Student: What are we starting from?

Tutor: The target is GH10839, from Diptera: MEQNHTDIFSEISALDPAFPLFYLNAGIIKHLSKDDAEFVDVIHTDAWHYGAPFSTGTADFWPNGGTAPQPGCQNEMLNPIDLCSHQRSWWFWAESVSDRFPEKFNAVAAENWILFMLNVKKPDKAVMGHYCPTTARGNYYLQTNGETPFARGEKGLTYMYM

The starting design is a 90-residue minibinder: MNDAAFDFLERLQEALENGTFEEFVEEIRKSSDDDDDGASVYAYPAPSDSALSPFPAVAVRRRKKINGKRYDYLPIPIGGYLLILIEPYD

Folding the sequences together gives this model.
């Protein structure tokens, strides 16, 4: 259900959107789709568990491959109901808005996570989060730290085995 | 400039870890109106109506400028509540 003021959303950022298709039944938004705004960017952090494993927005970002466990969420493997990786989408977004963190979540286009890990990348780049350019299209990949500051700037564009 | 979302998530995480989540929510529901130029936080009981009843998608809604301000709406469905942080930005 849309708000009835000047309720045209120019942008929506979706934070680990549900898998299967879940939605809020609180009268704000019943479900999320790329048609809900002129530009929809998505941060995936827990695909195949709570999050959708497929592209759902105009631009989709896959930090650390978009799956659990996200770096710093290793206890999730011992506690399967732990929401650490799902909630990391909120933390990444909040860090991207904050003025206290100098690095950006630089991301780079690639065919899939496996090719990113092999450092087979396309030249197109975008920043994940609040300052994502509305010209971004397709799938973008990056690696993050396991704790704040999560963003690795340019270093996040090249996969490093840990 | 916009540290409110990160600060809110820190407080929420502490409340979850310390077992004080319900007290945290009650403080939100009791809070006086402070939405003049800062972030506002609201808490509503989440409706329960789905066999799939996992957490819904979290979506930050970003409106076009209204009277020179834009607003982020960050809904956080957690612990049987829908917490909504509303934050103005440039």
């Amino acid at each position: 259900m849309e708000q009835n003021h000047t309720d045209i959303f120019s942008e929506i950022s979706a934070l680990d959107p549900a898998f299967p298709l879940f939605y809020l039944n609180a009268g704000i938004i019943k479900h999320l789709s790329k048609d809900d705004a002129e530009f929809v960017d998505v941060i995936h952090t827990d695909a195949w568990h709570y999050g959708a494993p497929f592209s759902t927005g105009t631009a989709d970002f896959w930090p650390n491959g978009g799956t659990a466990p996200q770096p710093g969420c290793q206890n999730e493997m011992l506690n399967p109901i732990d929401l650490c990786s799902h909630q990391r989408s909120w933390w990444f977004w909040a860090e991207s808005v904050s003025d206290r963190f100098p690095e950006k979540f630089n991301a780079v286009a690639a065919e899939n996570w496996i090719l990113f890990m092999l450092n087979v990348k396309k030249p197109d780049k975008a920043v994940m989060g609040h300052y994502c350019p509305t010209t971004a299209r397709g799938n973008y990949y990056l690696q993050t730290n396991g704790e704040t500051p999560f963003a690795r700037g340019e270093k996040g564009l090249t996969y490093m085995y840990m | 400039m916009n540290d409110a979302a990160f600060d809110f998530l820190e407080r929420l995480q502490e409340a979850l870890e310390n077992g004080t989540f319900e007290e945290f929510v009650e403080e939100i529901r009791k809070s006086s109106d402070d939405d003049d130029d800062g972030a506002s936080v609201y808490a509503y009981p989440a409706p329960s109506d789905s066999a799939l009843s996992p957490f819904p998608a979290v979506a930050v809604r970003r409106r076009k400028k209204i009277n020179g301000k834009r607003y982020d709406y960050l809904p956080i469905p957690i612990g049987g509540y829908l917490l909504i942080l509303i934050e103005p930005y440039d």

All structures and outcomes here are computational predictions, not assay results.

Student: How does the binder sit?

Tutor: Its first helix lies against the target's Trp90, Trp91 and Ala94, with binder Phe6 also reaching target Phe101. Binder Asp3 and Asp7 form salt bridges with target Arg100. The binder's second strand pairs with the target's backbone at Glu11 and Ser13, while its third covers target Trp90 and Trp93.

Student: What does the first trial, Pro56→Ser + Pro77→Gln in the binder, do?

Tutor: The predicted effect is positive, and this becomes the baseline. Position 56 trades glancing contact with target Ala18 and Phe22 for equally light contact with His86 and Trp90, while position 77 leaves Trp90. The pose shifts, and binder Ala59 now pairs with target Ser13. Removing prolines may let the strands settle differently, but neither substitution can be credited alone.

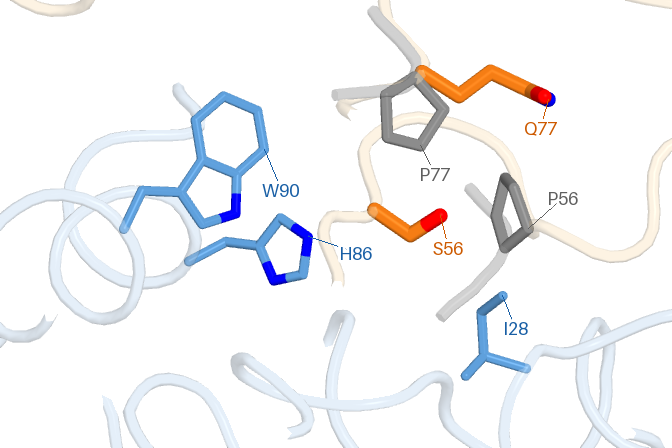
Pro56→Ser + Pro77→Gln near target Ile28, His86 and Trp90, with the old binder laid onto the new pose, old side chains gray, new ones orange and target residues blue. Throughout, dashed lines are the polar contacts of just the one model drawn; the text follows the consensus of the predictions, so the two can differ.

Student: Next is Asp7→Glu + Leu52→Phe + Lys64→Arg.

Tutor: That brings a large predicted loss, with no reliable pose. In the baseline, binder Asp7 pairs with target Arg100, binder Lys64 pairs with target Asp7, and Leu52 makes no lasting contact. Both charges survive, so side-chain reach or shape may matter.

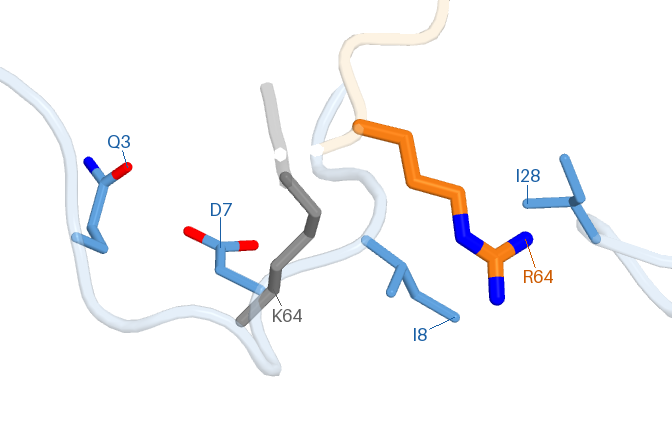
Lys64→Arg near target Gln3, Asp7, Ile8 and Ile28.

Student: What about Asn2→Arg alone?

Tutor: Predicted binding is much weaker. Asn2 rests against target Val97 and Asp99. Arginine might seem to suit that acidic neighbor, yet the complex has no dependable arrangement, and the contacts don't say why.

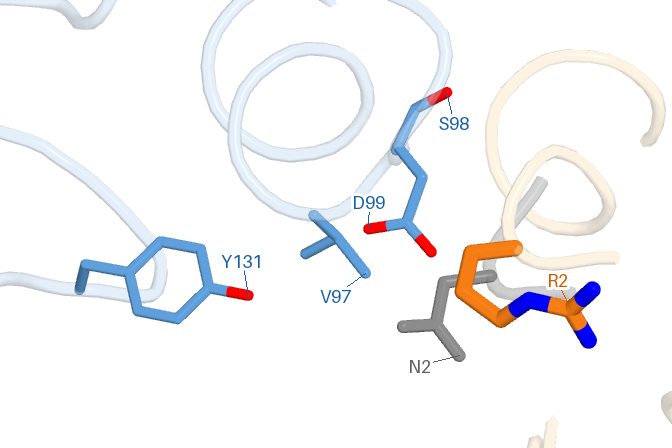
Asn2→Arg near target Val97, Ser98, Asp99 and Tyr131.

Student: And Ala5→Val + Asp49→Ser?

Tutor: The pair is expected to reduce affinity sharply, and the binder's placement becomes uncertain. Ala5 sits against target Ala94, where a branched side chain could crowd the helices. Asp49 has no steady contact, but may still contribute.

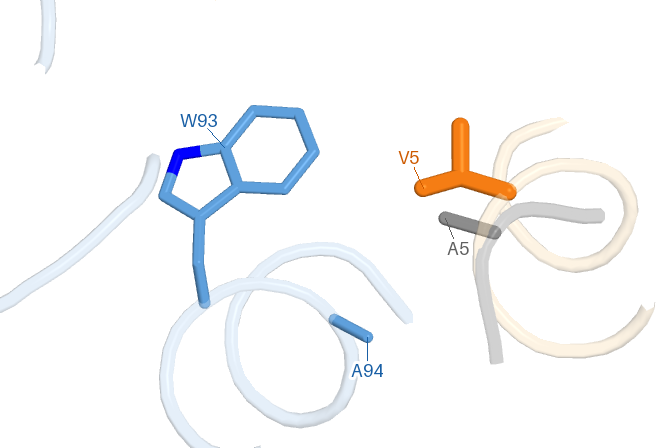
Ala5→Val beside target Trp93 and Ala94.

Student: How does Asp3→Arg + Ser50→Met + Ala59→Gln fare?

Tutor: The predicted effect is strongly negative, leaving no trustworthy pose. Asp3 hydrogen-bonds to target Ser98 and pairs with Arg100, which arginine would likely repel. Glutamine may also be too large where Ala59 meets target Trp93. Ser50 has no regular partner.

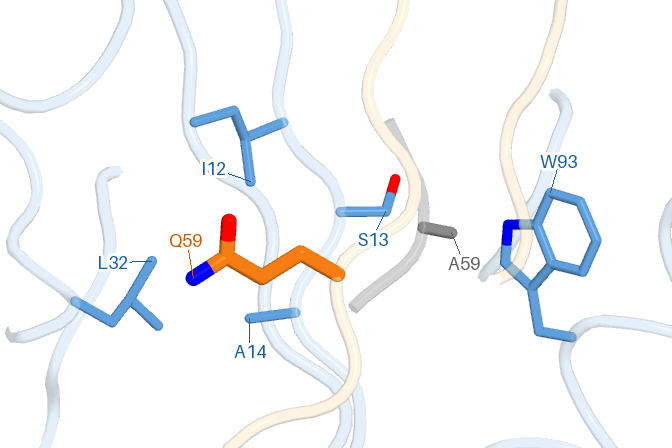
Ala59→Gln near target Ile12, Ser13, Ala14 and Trp93.

Student: What if Ala5→Val comes by itself?

Tutor: It gives a predicted loss. Valine keeps target Ala94 and adds Trp93, but binder Phe6 loses target Thr148. The extra bulk may nudge the helix out of place, so a new contact need not help.

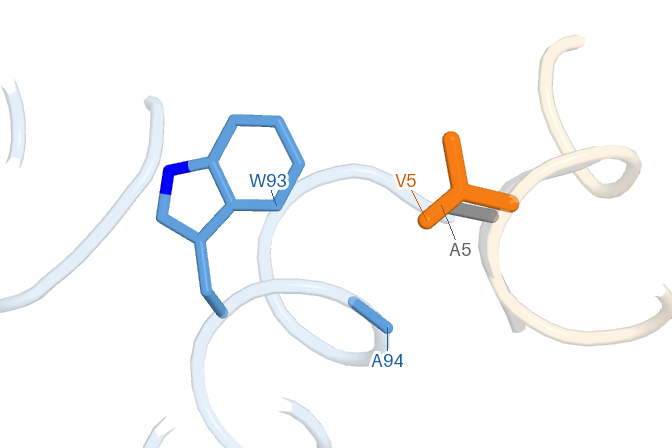
Ala5→Val against target Trp93 and Ala94.

Student: Then comes Leu9→Val + Ala51→Pro + Asp72→Ala.

Tutor: Predicted binding is weaker, and the pose is unresolved. Leu9 lies against target Trp90 and Trp91, Asp72 only grazes target His130, and Ala51 has no stable contact. The trial changes helix packing, loop flexibility and charge at once, so the cause is unclear.

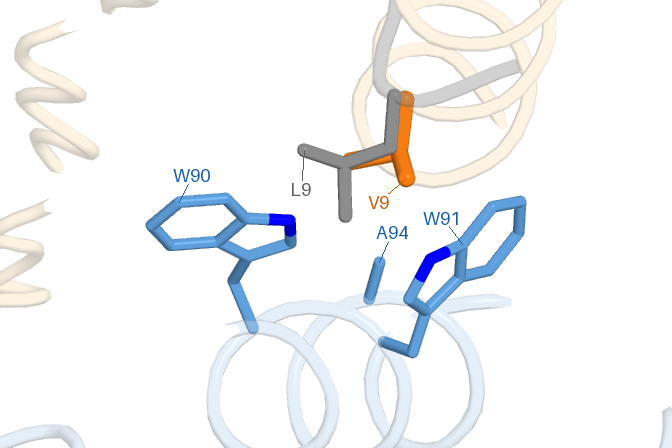
Leu9→Val near target Trp90, Trp91 and Ala94.

Student: And a larger residue there, Leu9→Tyr?

Tutor: The predicted loss is large, with no convincing placement. The space leucine occupies beside target Trp90 and Trp91 probably cannot take a rigid ring with a polar tip.

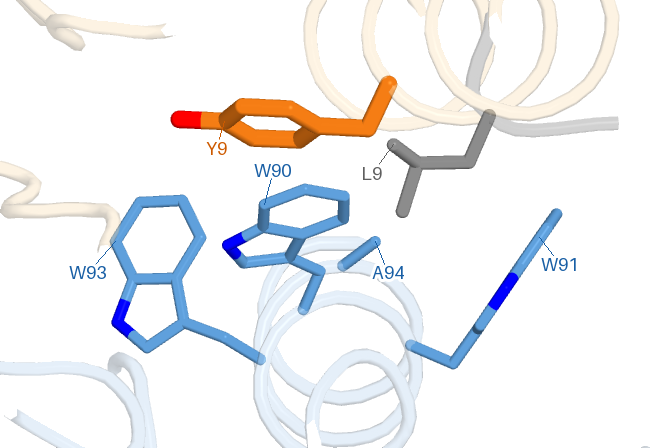
Leu9→Tyr near target Trp90, Trp91, Trp93 and Ala94.

Student: What happens with Asn2→Arg + Glu14→Ala + Phe55→Pro?

Tutor: This is expected to enhance affinity, and all three carry forward. The pose shifts, and Arg2 hydrogen-bonds through its backbone to target Ser98 and Asp99, also bonding to His130. Pro55 keeps phenylalanine's contacts with target Leu83 and His86 and adds Trp90. Position 14 stays off the interface. Given the predicted loss for Asn2→Arg alone, arginine apparently depends on its companions, perhaps on proline shaping the loop.

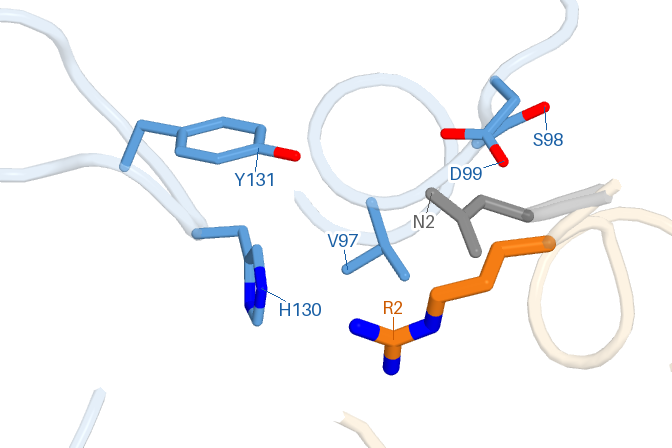
Asn2→Arg near target Val97, Ser98, Asp99, His130 and Tyr131.

Student: From there, what does Arg2→Asn + Phe6→Asn + Ala59→Lys do?

Tutor: Predicted binding is far weaker, and no clear pose emerges. Phe6 nestles among target Trp91, Ala94, Glu95, Arg100, Phe101 and Thr148, a site that small, polar asparagine is unlikely to fill. Losing Arg2's bond to target His130, or putting lysine against target Trp93, could also contribute.

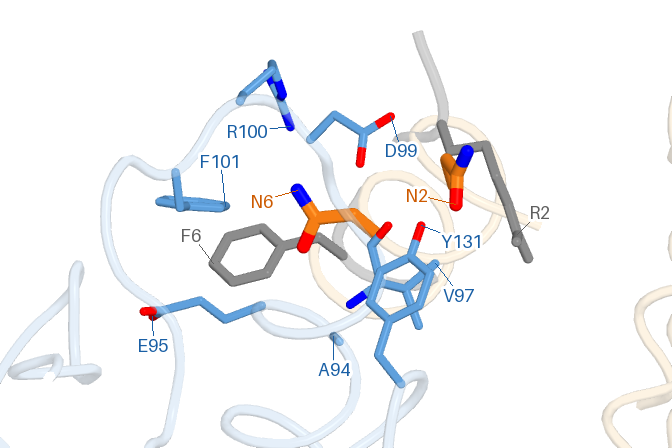
Phe6→Asn + Arg2→Asn near target Ala94, Val97, Asp99, Arg100 and Phe101.

Student: How about Leu9→Val + Glu17→Asp + Ser50→Leu?

Tutor: A predicted gain makes this the baseline. Val9 retains target Trp90 and Trp91 and adds Ala94, while positions 17 and 50 show no steady contact before or after. Binder Arg61 and Arg63 gain backbone hydrogen bonds to target Ser10, though Arg63 loses its salt bridge to Glu11. Valine may seat the helix closer, but it also appeared in a predicted loss, so context matters.

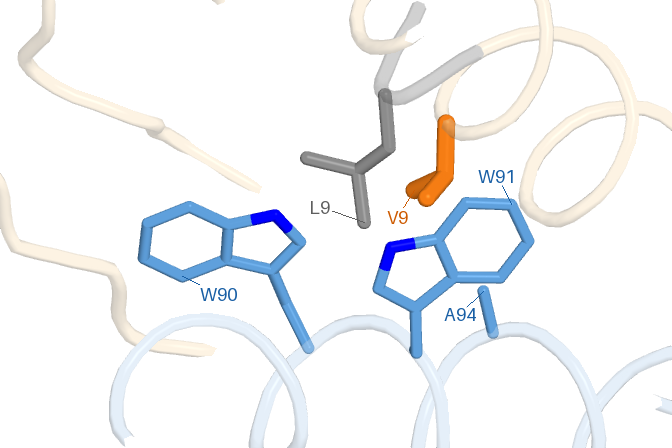
Leu9→Val against target Trp90, Trp91 and Ala94.

Student: Next, Arg2→Leu + Ala59→Tyr + Arg62→His?

Tutor: These are expected to reduce affinity greatly, and the pose becomes unreliable. Leucine's side chain cannot hydrogen-bond to target His130, and tyrosine may crowd the spot where Ala59 meets target Trp93. Arg62 only brushes target Asp7 and Ser10.

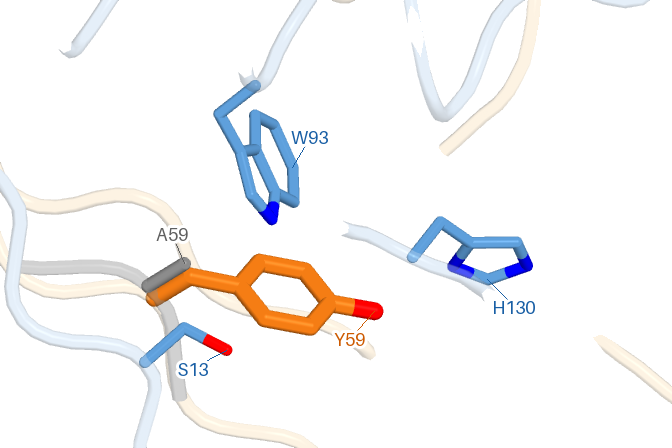
Ala59→Tyr near target Ser13, Trp93 and His130.

Student: What about going smaller, with Ala59→Gly?

Tutor: The predicted effect is negative. Glycine preserves backbone pairing with target Ser13 but loses Trp93, and binder Arg61 loses its bond to target Ser10. Alanine's methyl group seems to supply useful packing, and glycine may also loosen the strand.

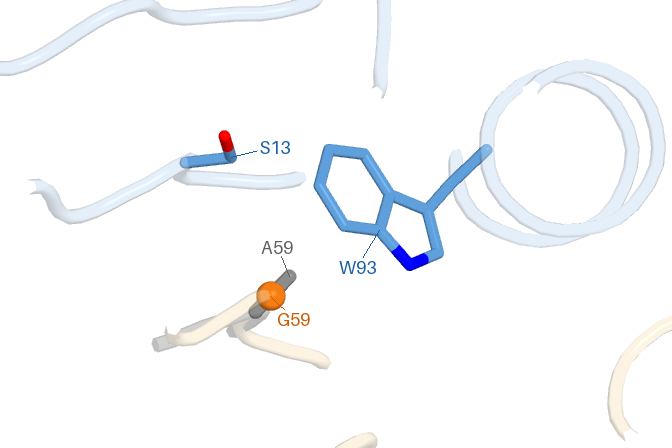
Ala59→Gly beside target Ser13 and Trp93.

Student: And Asp3→Glu + Leu74→Arg + Glu87→Lys?

Tutor: There is a large predicted loss, without a credible pose. Arginine puts a charge where Leu74 covers target Trp93, which is a plausible cause. Lengthening Asp3 could also disturb its bonds to target Ser98 and Arg100, whereas Glu87 hardly reaches target Val97.

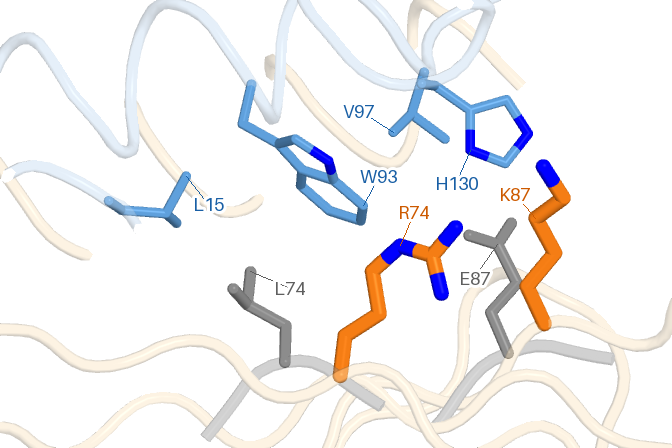
Leu74→Arg + Glu87→Lys near target Leu15, Trp93, Val97 and His130, with the variant laid onto the earlier design's pose.

Student: What does Arg2→Met + Ile76→Val give?

Tutor: Predicted binding is much weaker, with the placement in doubt. Methionine lacks the polar tip that probably links Arg2 to target His130, and valine shortens the side chain resting on target Trp90. Either could be responsible.

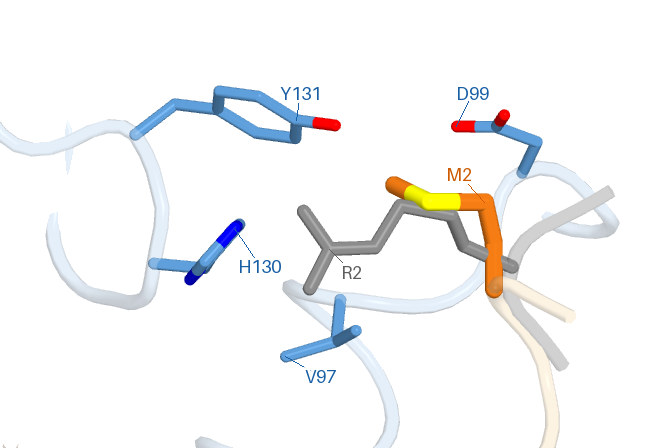
Arg2→Met near target Val97, Asp99, His130 and Tyr131.

Student: And Arg62→Ser?

Tutor: Predicted binding is essentially unchanged, so the baseline keeps arginine. Serine exchanges faint contact with target Asp7 and Ser10 for packing and a backbone-directed hydrogen bond at Ile8. The long, charged side chain appears dispensable here.

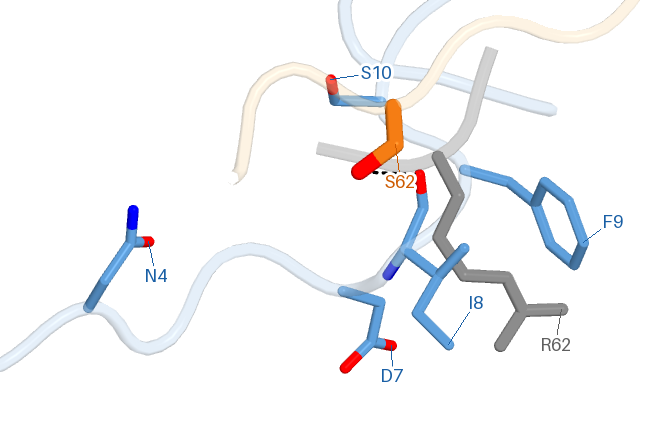
Arg62→Ser near target Asp7, Ile8, Phe9 and Ser10.

Student: What does Pro75→Lys do?

Tutor: It is expected to enhance affinity and joins the baseline. Proline has no steady contact, whereas lysine reaches target Ile28. Binder Val58 also gains target Ile29, although the hydrogen bonds to Ser10 disappear. Lysine's hydrocarbon stem may suit this nonpolar patch, and removing proline may relax the strand.

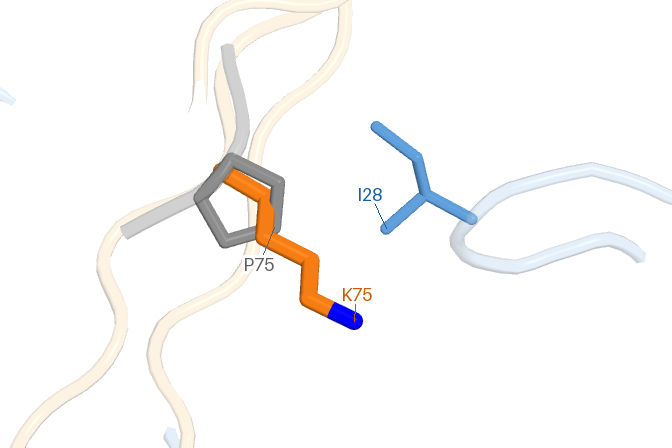
Pro75→Lys beside target Ile28.

Student: And Ala57→Trp + Ala59→Leu?

Tutor: The predicted effect is strongly negative. Both positions keep their packing, on target Leu15 and Trp90 for 57 and Trp93 for 59, and tryptophan adds target His86, Gln87 and Ser89. However, the backbone-to-backbone bond between position 57 and target Leu15 goes, as do binder Arg2's bonds to target Asp99 and binder Ala5's contact with target Ala94. The bulk probably levers the binder out of its seat.

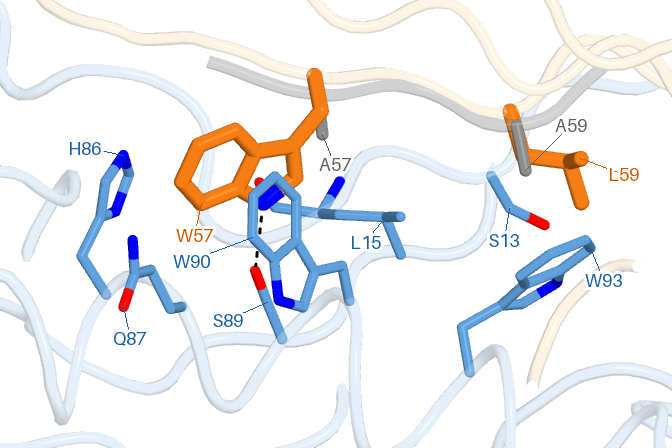
Ala57→Trp + Ala59→Leu near target Ser13, Leu15, His86, Gln87, Trp90 and Trp93.

Student: Which design comes out best overall?

Tutor: The baseline carrying Asn2→Arg + Leu9→Val + Glu14→Ala + Glu17→Asp + Ser50→Leu + Phe55→Pro + Pro56→Ser + Pro75→Lys + Pro77→Gln. Its predicted binding is far stronger than the starting design's, and its interface is modelled with confidence.

Its sequence is: MRDAAFDFVERLQAALDNGTFEEFVEEIRKSSDDDDDGASVYAYPAPSDLALSPPSAVAVRRRKKINGKRYDYLKIQIGGYLLILIEPYD

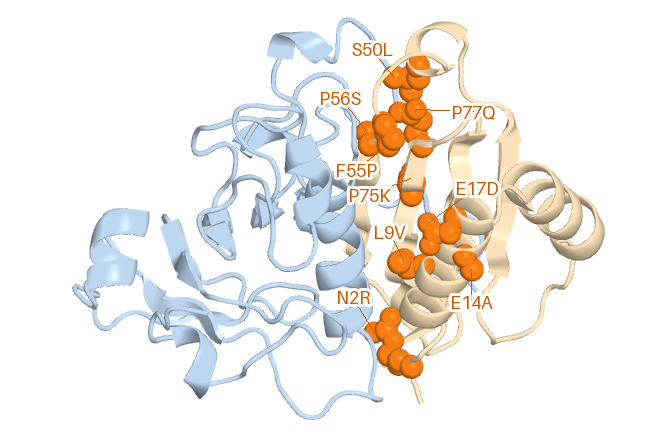
The final complex, with the target pale blue, the binder pale orange and side chains that differ from the start shown as orange spheres.

Student: So what does this target want from a binder?

Tutor: The predictions favor close nonpolar packing on the target helix bearing Trp90, Trp91, Trp93 and Ala94. On the binder, that means aromatic Phe6, small Ala5, an aliphatic residue at 9, and Leu74 and Ile76. They also favor a strand pairing with target Glu11, Ser13 and Leu15, with alanines at binder positions 57 and 59.

Around this core, the favored design keeps acidic Asp3 and Asp7 facing target Arg100, and Lys75 against target Ile28. Arg2 reaches target His130, but is favored only alongside other substitutions, including Pro55.

The predictions argue against extra bulk at binder position 5, tyrosine at 9 and glycine at 59. Large residues at 57 or 59, a polar residue at 6 and positive charge at 3 or 74 also look unfavorable, though that evidence comes only from combined substitutions.